# Designing a minibinder against a Bacillota RNA polymerase sigma factor

A protein surface that mixes oily and charged side chains poses a chemical problem. Covering the oily ones releases water, which favors association, but covering a charge is costly unless the binder offers it a polar partner. This site on a Bacillota RNA polymerase sigma factor is such a surface, mostly helical, with leucines and aromatic rings among glutamates and arginines.

Target sequence: MNSQLSQEAAREMFEQYSPYVYRTAWLLTKSDALADDITQETFIQAFRKYGTYNPDKPFKPWIYKITLNTMRNMVRKRQWLTLFGIMPEQADERSAEHVVMEGEEQAQLRKEIDRLPRKLREVIVLHFYAGLKLGEAAEALEIPLGTCKSRLHAGLTKLRKQVPQNDFFQYRKGGDEVYDRG

Starting binder, 66 residues: SLLKLFSEVLNFYLEIEDDDDDDDDDDKEKAEEILREIFQLMPTSDPKEKEKKIEKVKKRFKKAIQ

Structure prediction before any mutation:
């Protein structure tokens, strides 16, 4: 059999998973342009390599492994260009339109994730958003599993400290009445 | 709210010591799965579906800590 994936199945796979691949790349690279490029190339590679996919295994780890390989190649090329001064270093290239699509609580959690050191953020996004097991995330990041586990713990510890619960609630109840007399 | 649930589950997860206790390992895995569900709920924009899933996660969390 020369093809392992029908045209209709390929379309359904792209429509079902491309938003999630895009979102993962978007969270990891902080760049609309890189996320677009990574998503496009990921599905080109996924269609080409589909014959190697074991359908008895979960699809998401397979497609995200391709996503991470694609992302690593593109980011490394960009880092090389930045190091030689050919391309400026990027901080955040996301459009306001993509940020506005989030709900308020979603935007708050994303903001706290963005504030994590990059090494911690990568493990959080890969493990929780992409759904990779820590072993799979460690392999993709080319770090020891123990390092991956410690970064997960450190990232969650920072998130616990950064996510407010009741920071201003007490002041609001007292301040307005006192000020009025004032 | 979703952030309050996140903080509660996160506190529970991080307060479980890695002391090679088999019971602690099982509780930690349950809390980790609940955290994953919360993270994956964050992209959801439908308020009714979000609220339904939050309530389901709250029930699983209460059961896990008993």
């Amino acid at each position: 059999m020369n093809s392992q994936l029908s045209q209709e199945a390929a379309r359904e796979m792209f429509e079902q998973y491309s938003p999630y691949v895009y979102r993962t790349a978007w969270l990891l690279t902080k760049s609309d342009a890189l996320a677009d490029d990574i998503t496009q190339e990921t599905f080109i590679q996924a269609f080409r390599k589909y014959g190697t996919y074991n359908p008895d295994k979960p699809f998401k780890p397979w497609i995200y492994k391709i996503t991470l390989n694609t992302m690593r190649n593109m980011v490394r090329k960009r880092q090389w260009l930045t190091l030689f001064g050919i391309m400026p270093e990027q901080a955040d290239e996301r459009s306001a339109e993509h940020v506005v699509m989030e709900g308020e609580e979603q935007a708050q959690l994303r903001k706290e994730i963005d504030r994590l050191p990059r090494k911690l953020r990568e493990v959080i996004v890969l493990h929780f958003y992409a759904g990779l097991k820590l072993g799979e995330a460690a392999e993709a990041l080319e770090i020891p599993l123990g390092t991956c586990k410690s970064r997960l713990h450190a990232g969650l510890t920072k998130l616990r400290k950064q996510v407010p619960q009741n920071d201003f609630f007490q002041y609001r109840k007292g301040g307005d009445e006192v000020y009025d007399r004032g | 709210s979703l952030l309050k649930l996140f903080s509660e589950v996160l506190n529970f997860y991080l307060e479980i010591e890695d002391d090679d206790d088999d019971d602690d390992d099982d509780d930690k895995e349950k809390a980790e799965e609940i955290l994953r569900e919360i993270f994956q709920l964050m992209p959801t924009s439908d308020p009714k579906e979000k609220e339904k899933k939050i309530e389901k996660v709250k029930k699983r969390f209460k059961k896990a800590i008993q």

All structures and binding effects described here come from computation, not experiment.

Initially, the binder's first helix lies against target E105, L109 and the stretch from L156 to V163. Its second helix meets target I113, I124, H127, F128 and Y129. Each candidate is built from and compared with the incumbent, the best design so far. Changes always refer to the binder.

## L3→F, L14→K and L35→F

Together, L3→F, L14→K and L35→F give a predicted loss. In the first helix, F3 trades target E105 for L109, E112 and V163, while K14 keeps target R160 but leaves L156. Binder F35 reaches that leucine instead, and binder E32 loses its hydrogen bond to target H127. Placing lysine beside arginine may cost something, but the changes cannot be separated. The starting design stays.

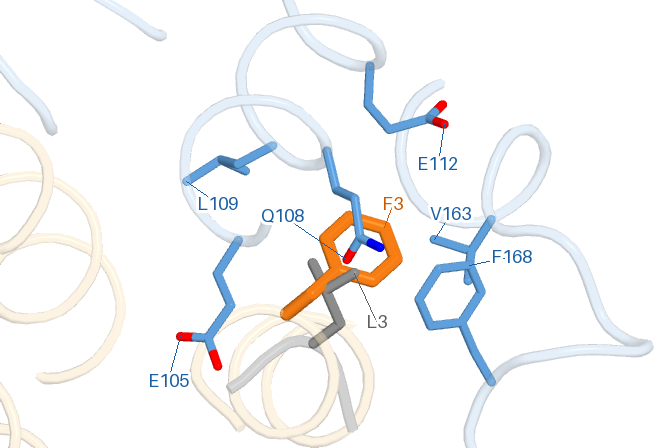
L3→F near target Q108, L109, E112 and V163, with the old side chain gray, the new one orange and target residues blue. Here and below, any dashes link polar atoms that lie close in one sampled model; some don't hold up in repeat predictions, and the text doesn't count them.

## L2→V, L10→E and R36→T

With L2→V, L10→E and R36→T, predicted binding is about the same. Binder V2 lacks the earlier backbone hydrogen bond to target E105, and the short T36 gives up a hydrogen bond to target H127. Binder E10 leaves target L159 but bonds to the backbone of R160. Binder S1 and N11 also gain hydrogen bonds, so gains may offset losses. Nothing carries forward.

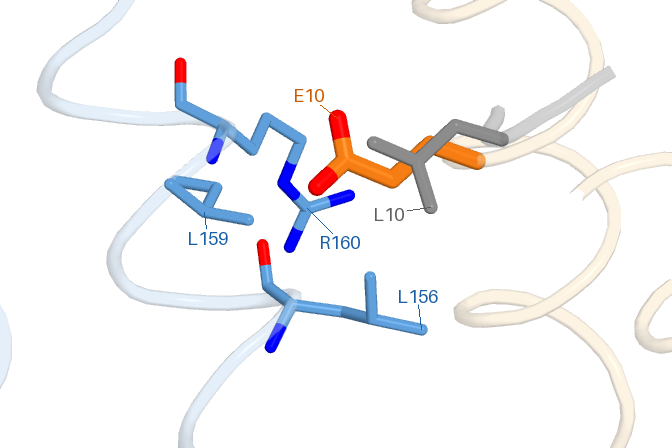
L10→E beside target L156, L159 and R160.

## E32→Q

The change E32→Q is computed to be neutral and is not kept. Glutamine preserves this second-helix position's hydrogen bond to target H127, while its packing moves from target F128 to L152. An amide apparently serves as well as a carboxylate, suggesting that the charge is dispensable.

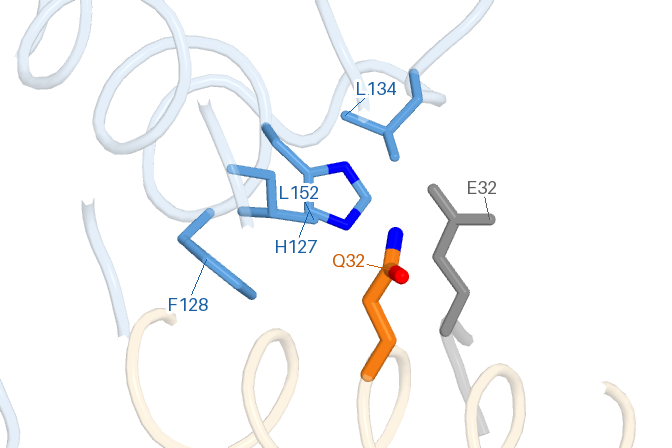
E32→Q with target H127, F128 and L152.

## L3→N, L14→S and K50→Y

Combining L3→N, L14→S and K50→Y is predicted to strengthen binding. The smaller N3 and S14 keep target Q108 and R160, respectively, but let go of E105 and L156. In the third helix, where K50 had no lasting contact, Y50 hydrogen-bonds to target E105 and rests against Q106. Tyrosine's ring and hydroxyl plausibly suit this polar edge, although its contribution is not isolated. All three changes enter the incumbent.

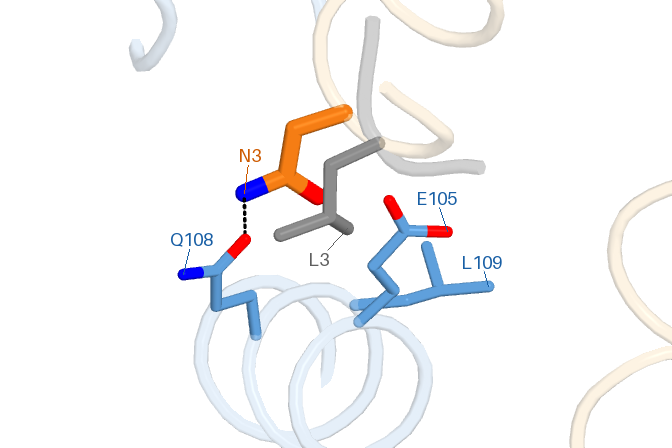
L3→N near target E105, Q108 and L109, with the old binder overlaid on the new pose.

## F39→I

On its own, F39→I is predicted to diminish binding. Binder F39 projects from the second helix against target I113, I124 and F128. Isoleucine holds I113 and F128 and touches Y129, but misses I124. The shorter, branched side chain probably fills this hydrophobic hollow less well than a ring. F39 stays.

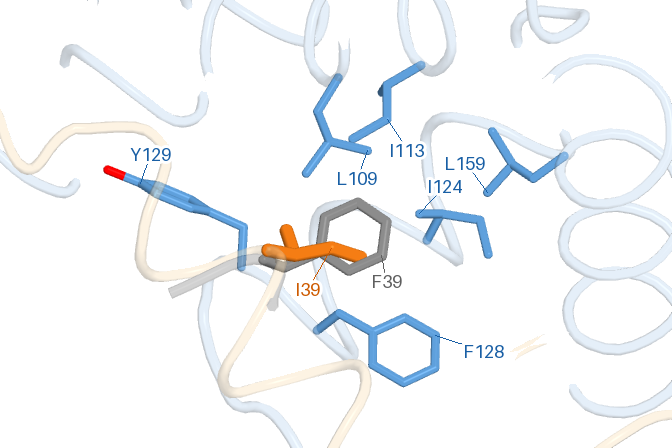
F39→I among target I113, I124, F128 and Y129.

## N3→M, Y13→L and Q40→H

The candidate with N3→M, Y13→L and Q40→H shows no clear predicted change. Binder M3 extends beyond target Q108 to the nonpolar L109 and V163. However, L13 loses tyrosine's hydrogen bond to target H153 and only grazes L156. Binder H40 keeps a hydrogen bond to the backbone of target Y129 but not that of F128. These effects may cancel, and the incumbent stands.

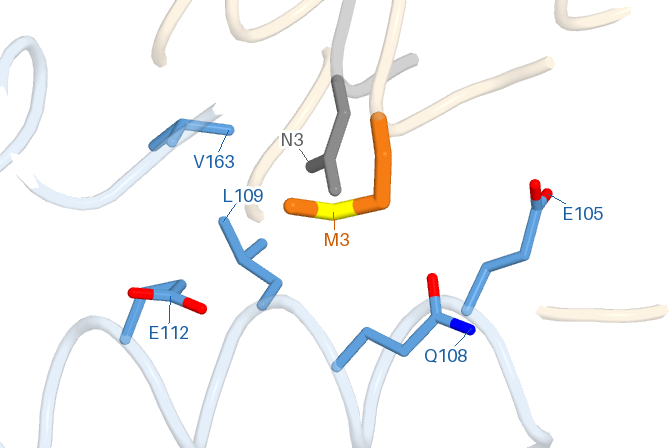
N3→M beside target Q108, L109 and V163.

## P43→F

Introducing P43→F yields a predicted gain. At the end of the second helix, proline touches only target Y129. Phenylalanine retains that contact and reaches target R23, W26 and L27, drawing another part of the target into the interface. Its flat ring likely covers aromatic and aliphatic surface that proline cannot reach. This candidate becomes the incumbent.

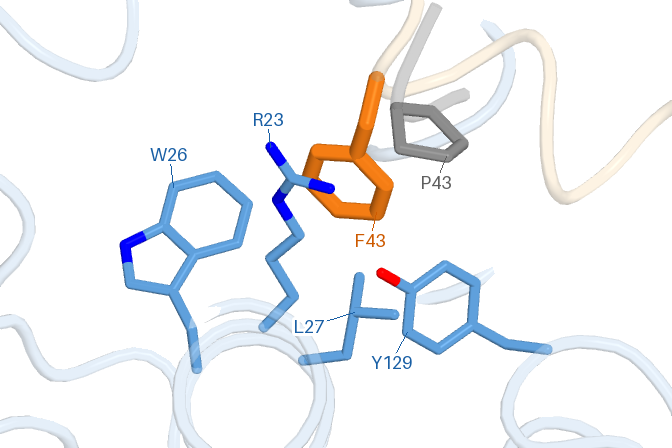
P43→F with target R23, W26, L27 and Y129.

## N3→M, F12→R and M42→L

A candidate carrying N3→M, F12→R and M42→L is expected to be a stronger binder. M3 again reaches target L109 and V163, giving up a hydrogen bond to the backbone of E105. Binder L42 keeps target L27, L109 and R110 but leaves I113. Binder position 12 makes no persistent target contact as either residue. Added nonpolar packing by M3 could help, though N3→M was also part of a neutral set and cannot take sole credit. All three carry forward.

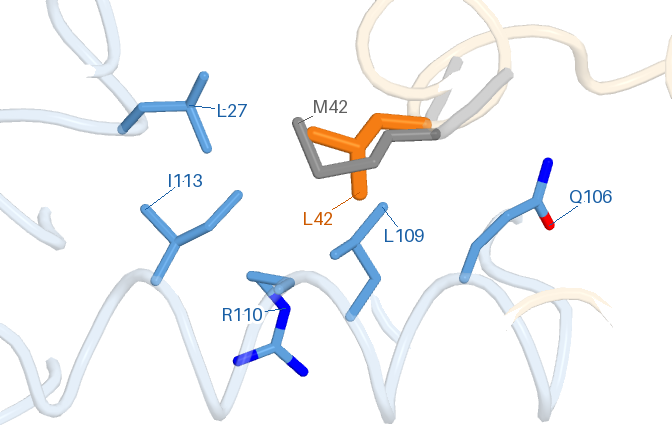
M42→L among target L27, L109, R110 and I113.

## R36→K

Making R36→K leaves predicted binding essentially unchanged. In the incumbent, binder R36 simply lies against target F128, and lysine does likewise. Both offer a long carbon chain with a positive tip, which may make them interchangeable here. R36 remains.

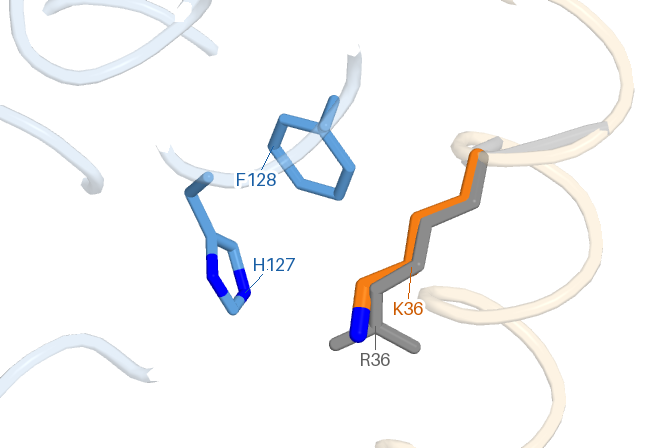
R36→K near target H127 and F128.

## R36→K, T44→V and S45→R

The set R36→K, T44→V and S45→R is also computed to be neutral. Binder K36 stays against target F128. In the following loop, V44 preserves the hydrogen bond to target Q106, which uses the binder's backbone and needs no threonine hydroxyl. Binder R45 newly touches target E102, but the opposite charges bring no evident benefit. None is adopted.

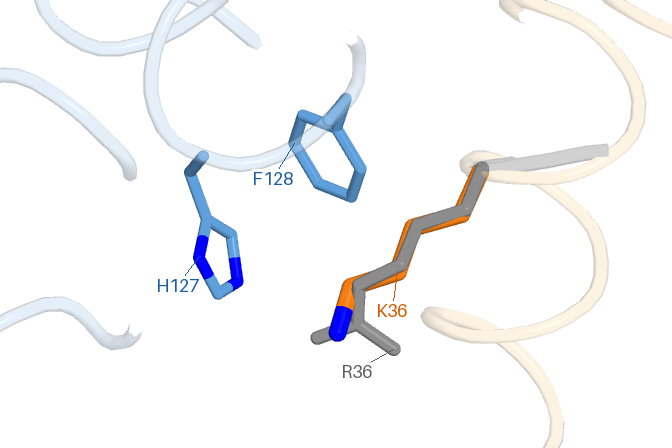
R36→K, one of this candidate's changes, beside target H127 and F128.

## S14→L, L35→M and S45→R

With S14→L, L35→M and S45→R, the prediction again hardly moves. Binder L14 recovers contact with target L156, M35 lies on target F128 as leucine did, and R45 reaches target E102. The contacts do not explain why this extra packing earns nothing. The incumbent holds.

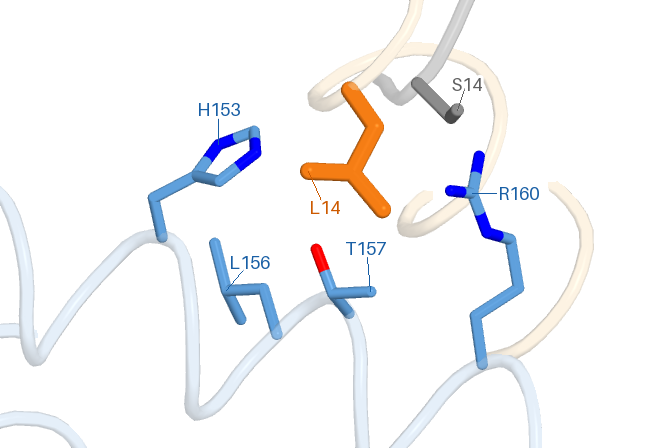
S14→L near target L156 and R160.

## L2→F, L42→I and F43→R

Together, L2→F, L42→I and F43→R produce a large predicted loss. Binder F2 lacks the backbone hydrogen bond to target E105, and I42 keeps only target L109, losing L27 and R110. Binder R43 hydrogen-bonds to target Y20 and still touches Y129, but abandons R23, W26 and L27. Two neighboring binder residues thus leave the same patch, a plausible cause. The candidate is set aside.

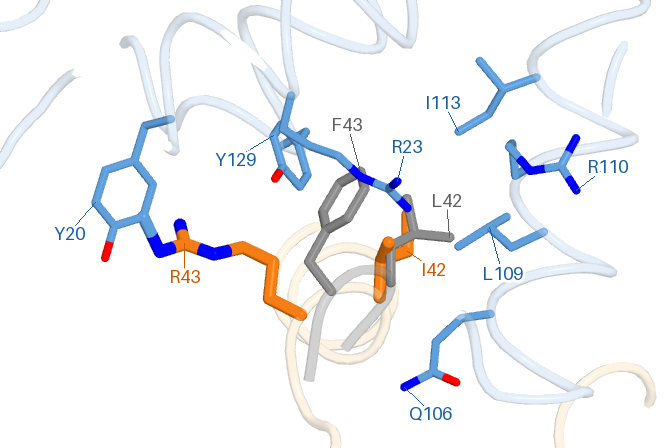
L42→I and F43→R with target Y20, R23, L109, R110 and Y129.

## S1→N, Y13→F and F43→E

The combination S1→N, Y13→F and F43→E is predicted to weaken binding. Binder N1 remains peripheral, and F13 meets target L156 as tyrosine did. Binder E43 lies against target Y20 and Y129, away from R23, W26 and L27, while binder E32 and Q40 lose hydrogen bonds. A carboxylate seems a poor substitute for the ring, though it is not tested alone. No change is kept.

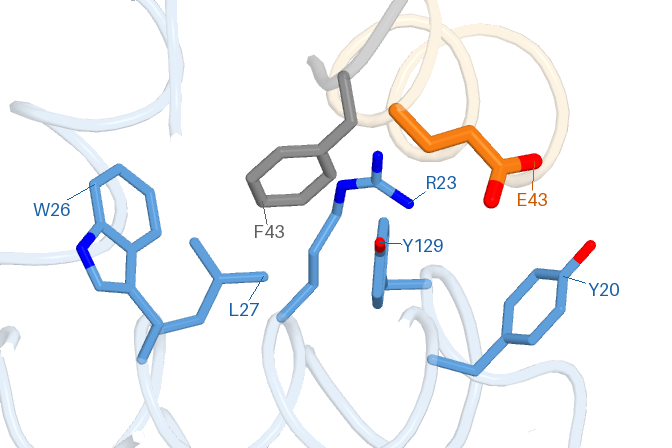
F43→E near target Y20, R23, W26, L27 and Y129.

## F43→W

Alone, F43→W is computed to be strongly unfavorable. Tryptophan touches target R23, L27 and R110 but loses W26 and Y129. Binder F39 and Q40 also lose packing on target Y129, and binder L42 leaves target L27. Aromatic character is apparently insufficient, as the larger ring seems to disrupt its neighbors' fit. F43 stays.

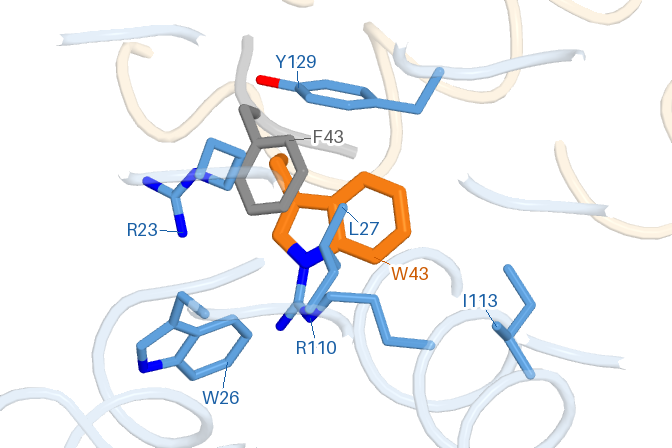
F43→W among target R23, W26, L27, R110 and Y129.

## L2→R, E17→Y and F43→L

A candidate with L2→R, E17→Y and F43→L is expected to be a much weaker binder. The pose shifts. Binder R2 scarcely meets target E105, losing its hydrogen bond there and its packing on L109. Binder Y17 forfeits the hydrogen bond to target H153. Binder L43 keeps target L27 and Y129 and bonds through its backbone to R23, but misses W26. With both helices affected, no single change can be blamed, and none is retained.

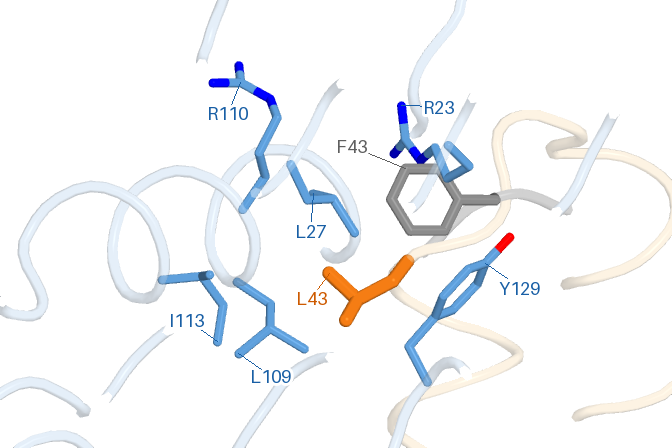
F43→L near target R23, L27, L109 and Y129, with the old binder overlaid on the new pose.

## E15→D

The change E15→D has no appreciable predicted effect. Neither residue makes a stable target contact from this first-helix position, so shortening the side chain while keeping its charge probably matters little. E15 remains.

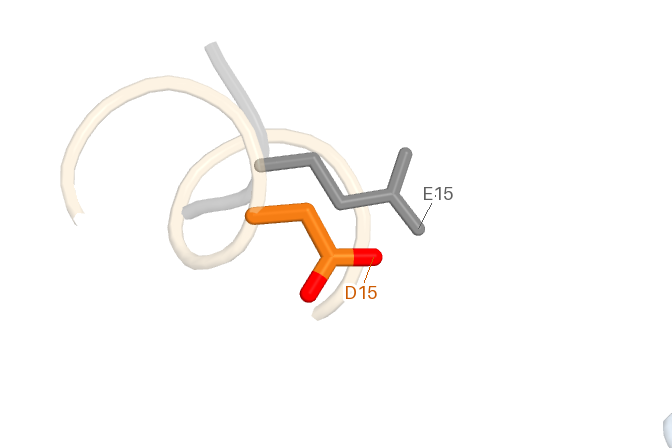
E15→D, with no target residue close enough to draw.

## What this target wants from a binder

The best design carries L3→M, F12→R, L14→S, M42→L, P43→F and K50→Y. It is predicted to bind far more strongly than the start, with a confidently modelled interface.

Final sequence: SLMKLFSEVLNRYSEIEDDDDDDDDDDKEKAEEILREIFQLLFTSDPKEYEKKIEKVKKRFKKAIQ

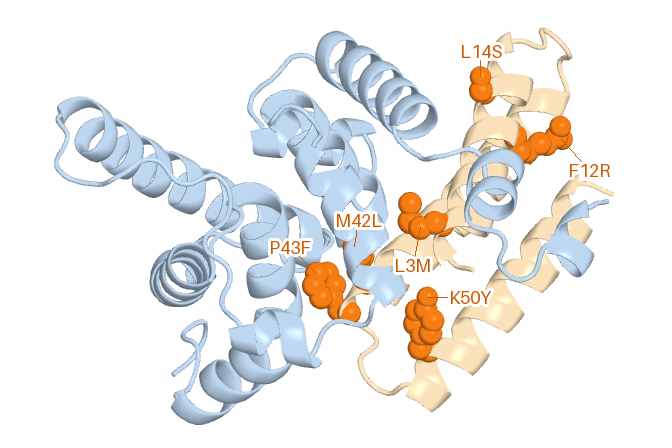
The final complex, with the target pale blue, the binder pale orange and side chains that differ from the start as orange spheres.

The predictions favor phenylalanine at binder positions 39 and 43, the two supported most directly by single changes. F39 sits against target I113, I124, F128 and Y129, while F43 links target Y129 with R23, W26 and L27. Around them, the model places nonpolar binder residues L2, M3, F6 and L42 on target L109, L10 on target L159, and L35 on target F128.

Hydrogen bonds border this core. Binder Y50 pairs with target E105, binder E17 with target H153, binder E32 with target H127, and binder Q40 with the backbone of target Y129. Y50, like M3 and L42, arrived with other changes, so its individual worth is uncertain. Binder positions 15, 32 and 36 tolerate the conservative swaps tried.

The predictions argue against isoleucine at binder position 39 and tryptophan at 43. Leucine and charged residues at 43 also look unfavorable, though they appear only in combinations. Overall, they favor side chains shaped to fit the target's hydrophobic patches over added bulk or extra contacts at the rim.